# Fitting a nanobody to an archaeal HEAT repeat protein

A phenylalanine on one of the target's helices sat at the centre of this site, with side chains from two nanobody loops gathered around it. The target was a HEAT repeat domain-containing protein from a Thorarchaeota archaeon, possibly just one domain of it. Everything said here about binding comes from computed structures and predicted outcomes, with nothing measured.

Target sequence: MVDELLREIKSEDQQVVLNAIDRLGILPDSDATSALTACLKDPRYMVRLFAAVQLGERKDPSAIPSLIESLHDSSLFVRQTAAGALENIGGPKALAAVKKAEAEGLLLDELPDGIILGPV

Starting nanobody: QVQLVESGGGLVQAGGSLRLSCAASGRNIRFYAMGWFRQAQGKEREFVATIILRNVLSYYTNSVKGRFTISRDDATNTVYLQMNSLKPEDTAIYYCAAAEDPDEYSISRPEGYDYWGQGTQVTVSS

Modelled complex:
């Protein structure tokens, strides 16, 4: 099962990857957290975004360093999702990193057209 | 292909509430950004709200933030727009839309969406 999911996250088909990420999110194995962390480096921003969500919901503190790196992602969607994931995991290191990213202007609530991020 | 069917529109007094539903078929909407747009008579279709990720990533036009809530239910493949504190200015045809691969420039624009419903009329009287 984990071996199948590890294969699927390498697929060129984005929907196969996103479905595997959802399944990894609910597996109890520590290998699932490592696999999801690797997805934070995928060139497709939707893959990185879904991985950040699942890592936050797993609440595994081992993901914190990788999620902190994701606060500097090229995609605003990924940066905001990583911040939410870090807040969900919690702890002083995670929360301090989110506060610093906010101060640096990385987590702006406004899109280029002035569209506003919804409730947390 | 994704088919979208809106429902829940109608006539309501100012200050009232309505809940719009968008039933999707053909594909699992889990992997799509799902949005609501509206078009008042004589105006261009305008962005209302979108949800990319349940409970994590949603966006609203400024005039509806705090009054409207977008949500979705994966079990029923349905997107909702809860509209509270309705005003006459909210009167419009409301459209559900889906985007496979949105970005921060296109998610608030009709051109960023690949599939559309037929619309449902919301009328808010004084």

Numbering is sequential along each chain, with no antibody scheme. The central phenylalanine was target F77, touched by CDR2 and CDR3. To one side, CDR1 met the helices bearing target N19, D22 and F50. To the other, binder residues 58 and 60 formed backbone hydrogen bonds with target G118 and I116. Swapped positions all belong to the binder.

## 1. Positions 105 and 108

The first mutant swapped Y to L at position 105 and S to N at position 108, and predicted binding was essentially unchanged. In CDR3, the leucine gave up most of the tyrosine's packing on target P112. The asparagine still lay against target I115, but hydrogen-bonded to the P112 backbone where serine had bonded to D113. The starting design remained the running best.

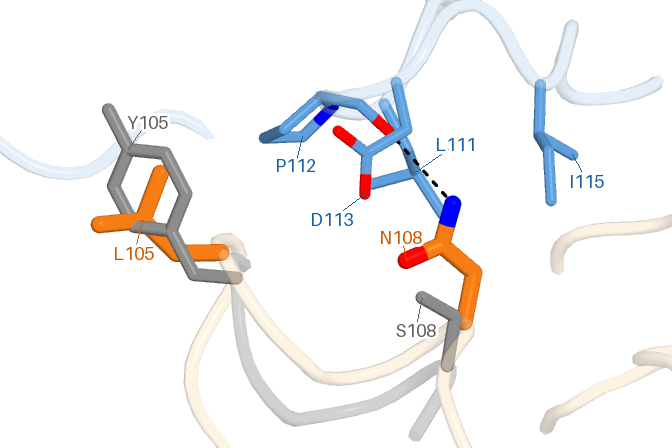
S to N at 108 and Y to L at 105 near target P112, D113 and I115, with old side chains gray, new ones orange and target residues blue. Here and below, any dashes link polar atoms that lie close in one sampled model; the text follows the consensus of the predictions, so the two can differ.

## 2. Positions 30 and 32

Swapping R to K at position 30 and Y to L at position 32, both in CDR1, left predicted affinity about level. Lysine kept the salt bridge to target D22 but lost arginine's packing on F50, suggesting that the charge mattered more. The tyrosine had only grazed target Q15, and leucine found no lasting partner. Neither swap was kept.

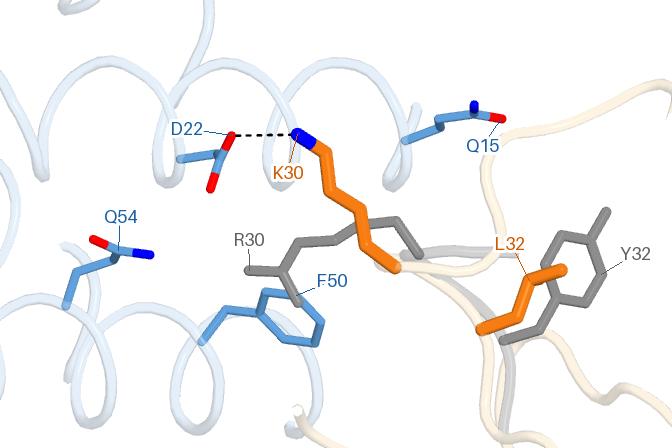
R to K at 30 and Y to L at 32, with target Q15, D22 and F50.

## 3. Positions 59 and 102

With Y to F at position 59 and P to V at position 102, predicted binding improved. In CDR2, phenylalanine lost the hydroxyl's bond to target Q80 but added I115 to its contacts with F77, L111 and L117, a hydrophobic patch suited to a plain ring. In CDR3, valine only brushed target Y45 and F77, where proline had made a backbone hydrogen bond to Y45. Either swap could have been responsible, and both entered the running best.

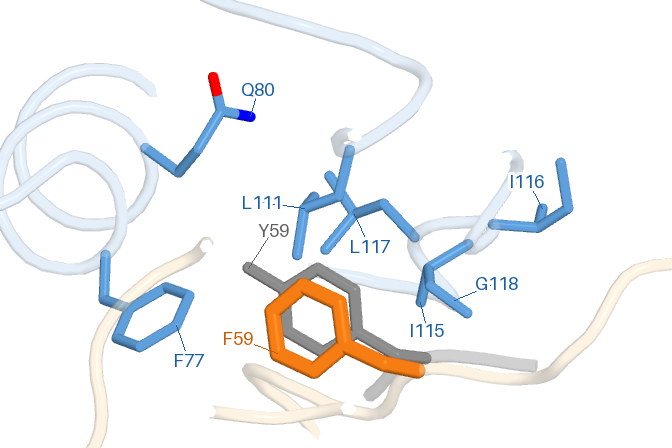
Y to F at 59 among target F77, Q80, L111, I115 and L117.

## 4. Positions 58 and 59

S to A at position 58, with F to Y at position 59, scored about level with the running best. Alanine preserved the bond to target G118, which needs only the backbone. Tyrosine touched the same four hydrophobic residues as phenylalanine, so the hydroxyl seemed to matter little here. The mutant was set aside.

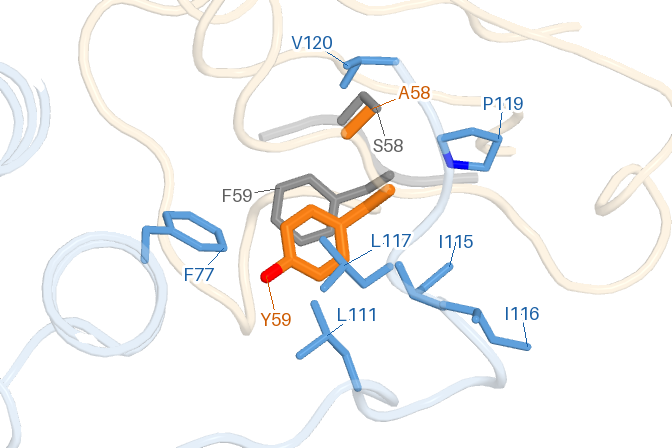
F to Y at 59 and S to A at 58, with target F77, L111, I115, L117 and V120.

## 5. Positions 55 and 103

Predicted affinity was lower after swapping N to K at position 55 and D to I at position 103. Residue 55 in CDR2 only skimmed target V120 in either form, and residue 103 in CDR3 lost a faint contact with F77. Binder E104 left target L111 and gained hydrogen bonds to the L76 and F77 backbone. These contacts offered no clear explanation, and both swaps were dropped.

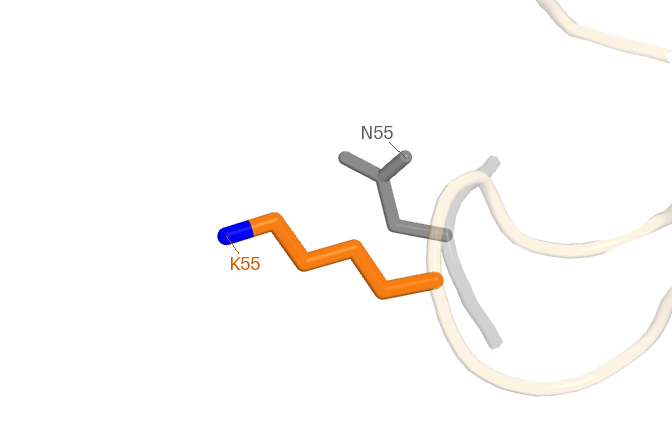
N to K at 55, with no target residue near enough to be drawn.

## 6. Positions 53 and 56

Two CDR2 swaps, L to P at position 53 and V to T at position 56, made little difference to predicted binding. Proline kept target F50 and exchanged L49 for M46, while neighbouring binder R54 gained a salt bridge to D22 and packing on F50. Threonine lost valine's contact with target V53, so gains and losses may have cancelled. The running best stood.

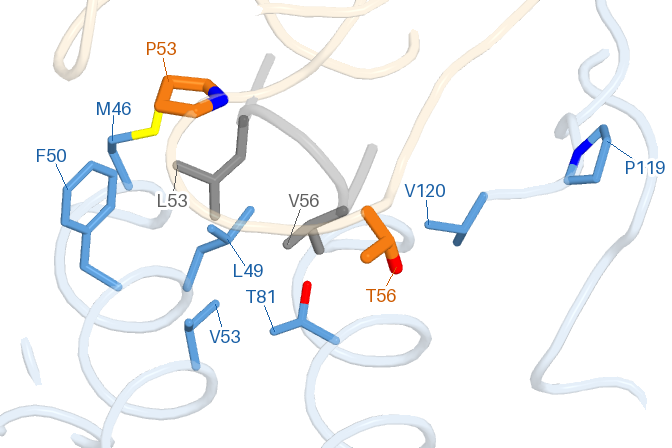
L to P at 53 and V to T at 56, with target M46, L49, F50, V53 and V120.

## 7. Positions 53 and 58

Pairing L to P at position 53 with S to A at position 58 was expected to enhance affinity. Proline again lay on target M46 and F50, and binder R54 again reached D22. Alanine kept its backbone bond and packed on target V120, as did binder I51, while V56 stayed in the design. Each swap had appeared in a neutral mutant, so the benefit apparently depended on the combination. This became the running best.

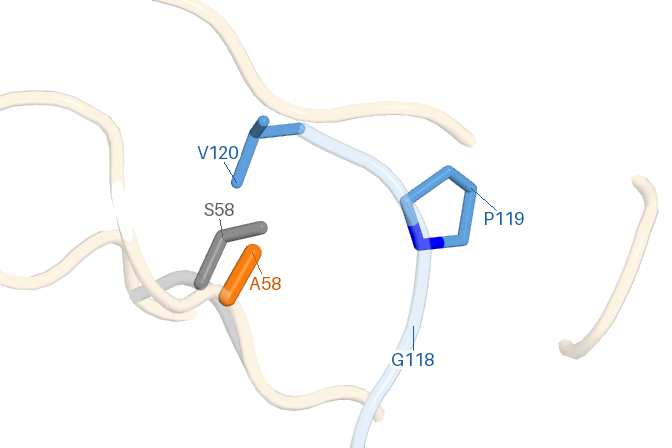
S to A at 58 beside target G118, P119 and V120.

## 8. Positions 52 and 102

The mutant with I to T at position 52 and V to I at position 102 scored below the running best. Threonine still touched target F77 from CDR2, but offered the ring a smaller, more polar surface. In the running best, V102 made a backbone hydrogen bond to target Y45, which isoleucine lost. Either change could have been costly, and neither was retained.

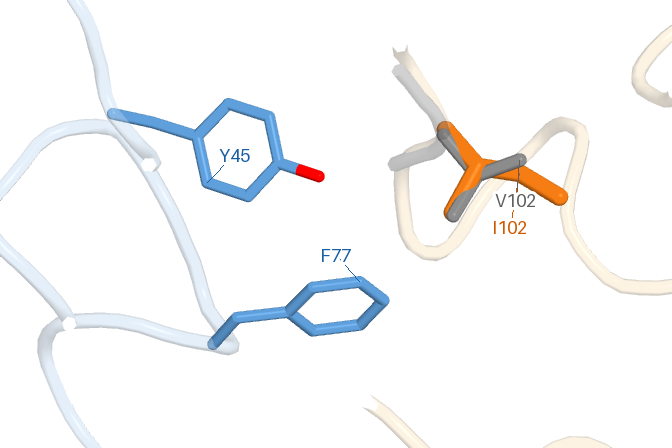
V to I at 102 near target Y45 and F77.

## 9. Positions 27 and 59

Predicted binding held steady with R to K at position 27 and F to L at position 59. Both basic residues merely grazed target Q15 from CDR1. Leucine reached all four of phenylalanine's partners, suggesting that this patch did not require an aromatic ring. The running best was unchanged.

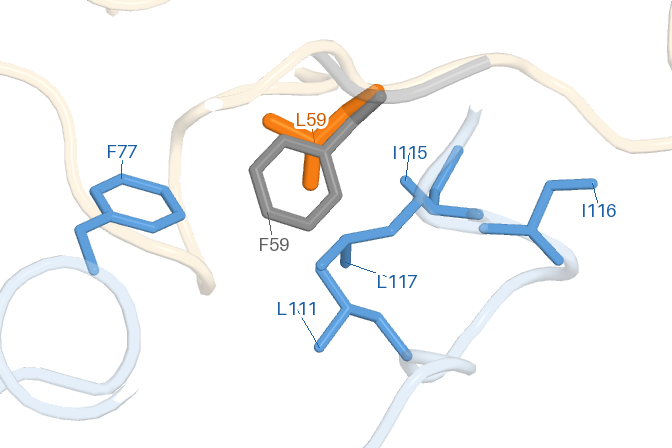
F to L at 59 against target F77, L111, I115 and L117.

## 10. Positions 27 and 59

R to E at position 27 and F to Q at position 59 were together expected to hurt binding. Glutamate had no persistent contact. Glutamine met the same four target residues, but put a polar amide among hydrophobic side chains, a plausible penalty. Reversing a charge on the binder near an acidic target might also have contributed. Both swaps were discarded.

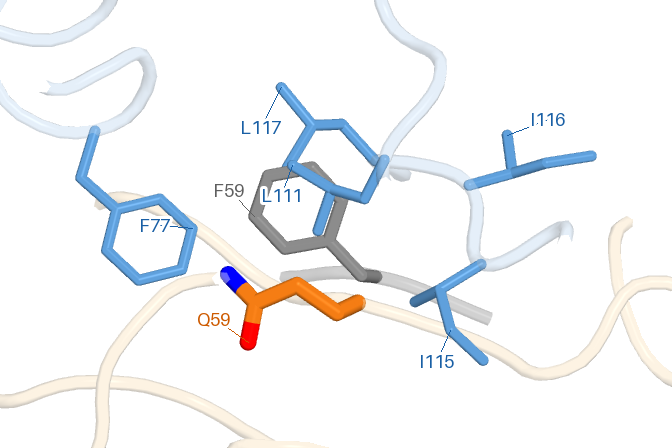
F to Q at 59 against target F77, L111, I115 and L117.

## 11. Positions 57 and 59

Swapping L to I at position 57 and F to Y at position 59 reduced predicted binding. In CDR2, leucine had spanned target F77, Q80 and L117, whereas isoleucine, branched closer to the backbone, missed L117. Tyrosine kept its packing and bonded to Q80. Since tyrosine had been tolerated in mutant 4, position 57 was the likelier cause. The running best stayed.

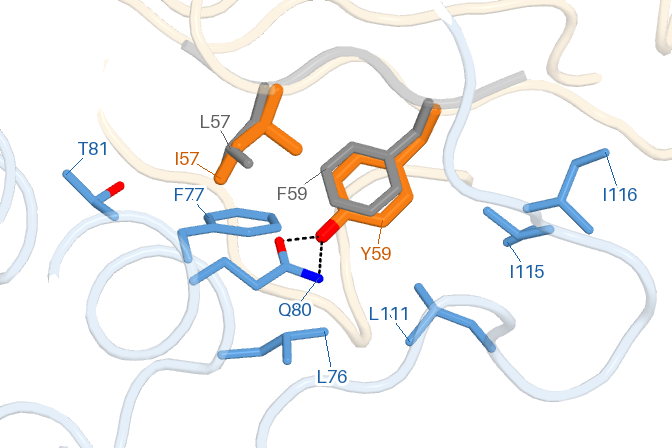
F to Y at 59 and L to I at 57, with target F77, Q80, L111 and I115.

## 12. Positions 52 and 56

I to M at position 52 and V to Y at position 56 left predicted affinity much as it was. Methionine preserved hydrophobic contact with target F77. Tyrosine lost V53 and only brushed V120, while binder N55 gained contacts with L49 and T81, perhaps compensating. Neither swap went forward.

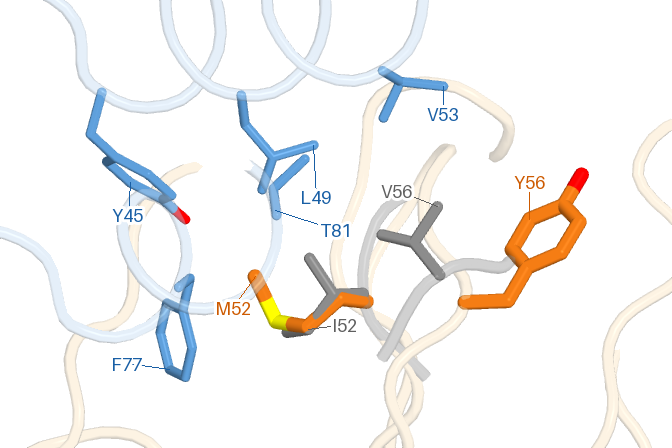
I to M at 52 and V to Y at 56, with target L49, V53, F77 and T81.

## 13. Positions 32 and 100

Y to F at position 32, combined with E to R at position 100, had no clear effect on predicted binding. Residue 32 still grazed target Q15, and residue 100 in CDR3 still grazed Q14 and M46. Such marginal contact probably explained why even a charge reversal was tolerated. The running best was retained.

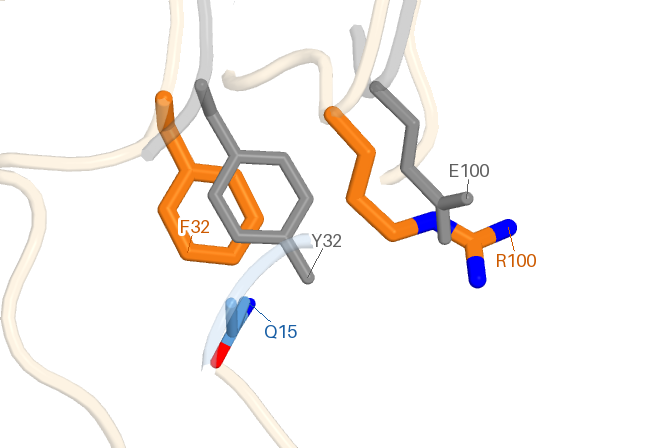
E to R at 100 and Y to F at 32, with target Q15.

## 14. Positions 56 and 57

V to T at position 56 and L to S at position 57 gave a lower predicted affinity. Threonine loosened the contact with target V53. Serine hydrogen-bonded to Q80 but surrendered leucine's packing on F77, Q80 and L117, probably a poor trade in this largely hydrophobic spot. The mutant was dropped.

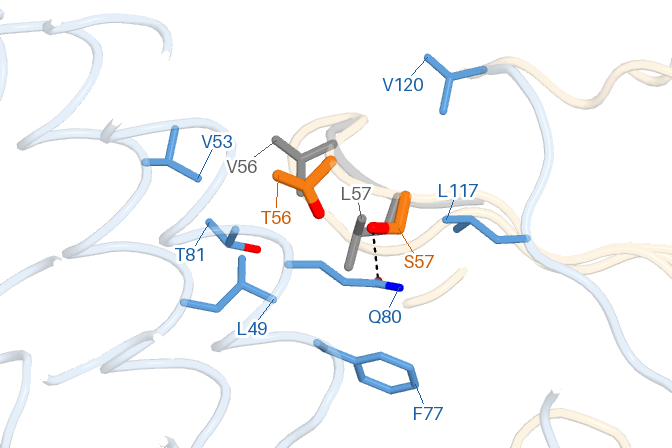
L to S at 57 and V to T at 56, with target V53, F77, Q80 and L117.

## 15. Positions 57 and 101

The mutant carrying L to T at position 57 and D to L at position 101 scored below the running best. Threonine held only target L117, while the new CDR3 leucine packed on Y45, which aspartate had scarcely reached. Every replacement of L57 had shed contacts and accompanied a decline, implicating that position, although none was tested alone. Neither swap was kept.

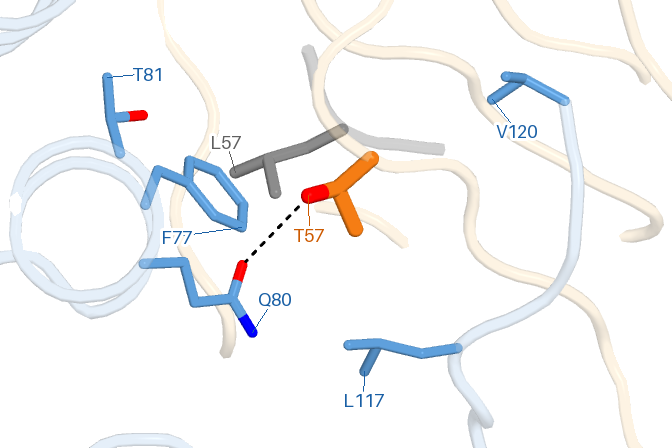
L to T at 57 near target F77, Q80 and L117.

## 16. Positions 52 and 108

I to L at position 52 and S to G at position 108 improved predicted binding. Leucine still packed on target F77, while glycine gave up most of serine's contact with I115. Binder V56 gained target L49 and T81, and binder Y32 bonded to Q15, though binder I51 left V120. CDR2 may have settled more snugly, but the credit could not be divided. Both swaps were kept.

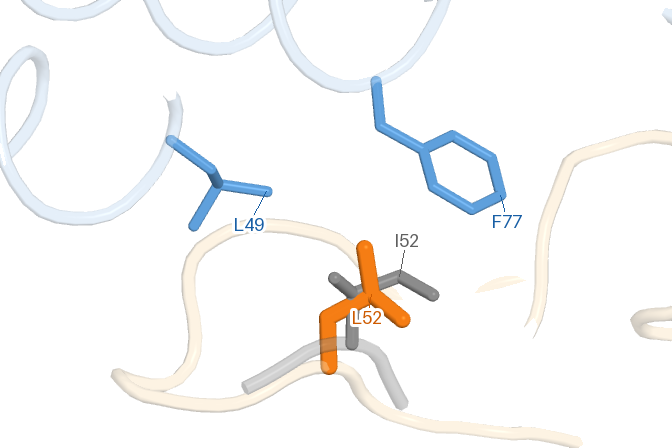
I to L at 52 beside target L49 and F77.

## The final design

Mutant 16 was the overall best, scoring far above the start with a confidently predicted interface. It carried L52, P53, A58, F59, V102 and G108.

Final nanobody: QVQLVESGGGLVQAGGSLRLSCAASGRNIRFYAMGWFRQAQGKEREFVATILPRNVLAFYTNSVKGRFTISRDDATNTVYLQMNSLKPEDTAIYYCAAAEDVDEYSIGRPEGYDYWGQGTQVTVSS

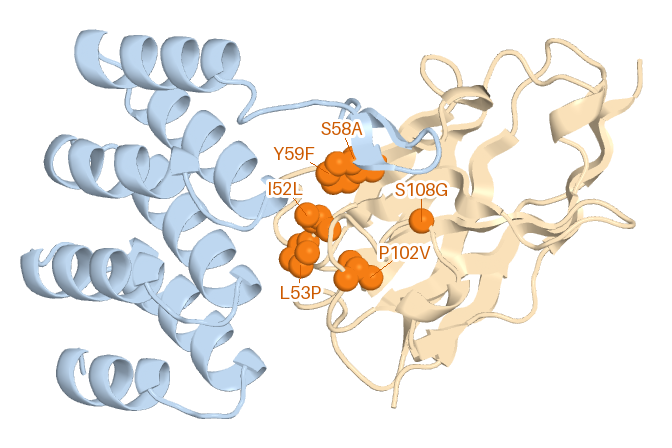
The final complex, with the target pale blue, the binder pale orange and side chains that differ from the start as orange spheres.

## What this target wants

The predictions favored a hydrophobic CDR2 around target F77. That meant leucine at binder position 57, leucine or a similar nonpolar residue at 52, and phenylalanine at 59, where leucine and tyrosine were also tolerated. Proline at 53 with alanine at 58 was favored, with V56 covering target L49, V53 and T81.

Around this core, the final model paired binder R30 and R54 with target D22, R54 with E57, and R109 with D113, all calling for positive side chains. Binder F31 covered target L18 and F50, and the backbone of binder residues 58, 60 and 62 bonded to target G118, I116 and G114. Most of these contacts were never directly tested.

The predictions argued against shortening or reshaping L57 and, less firmly, against polar residues at 52 or 59. Swaps at the fringe positions 32 and 100 brought no predicted gain.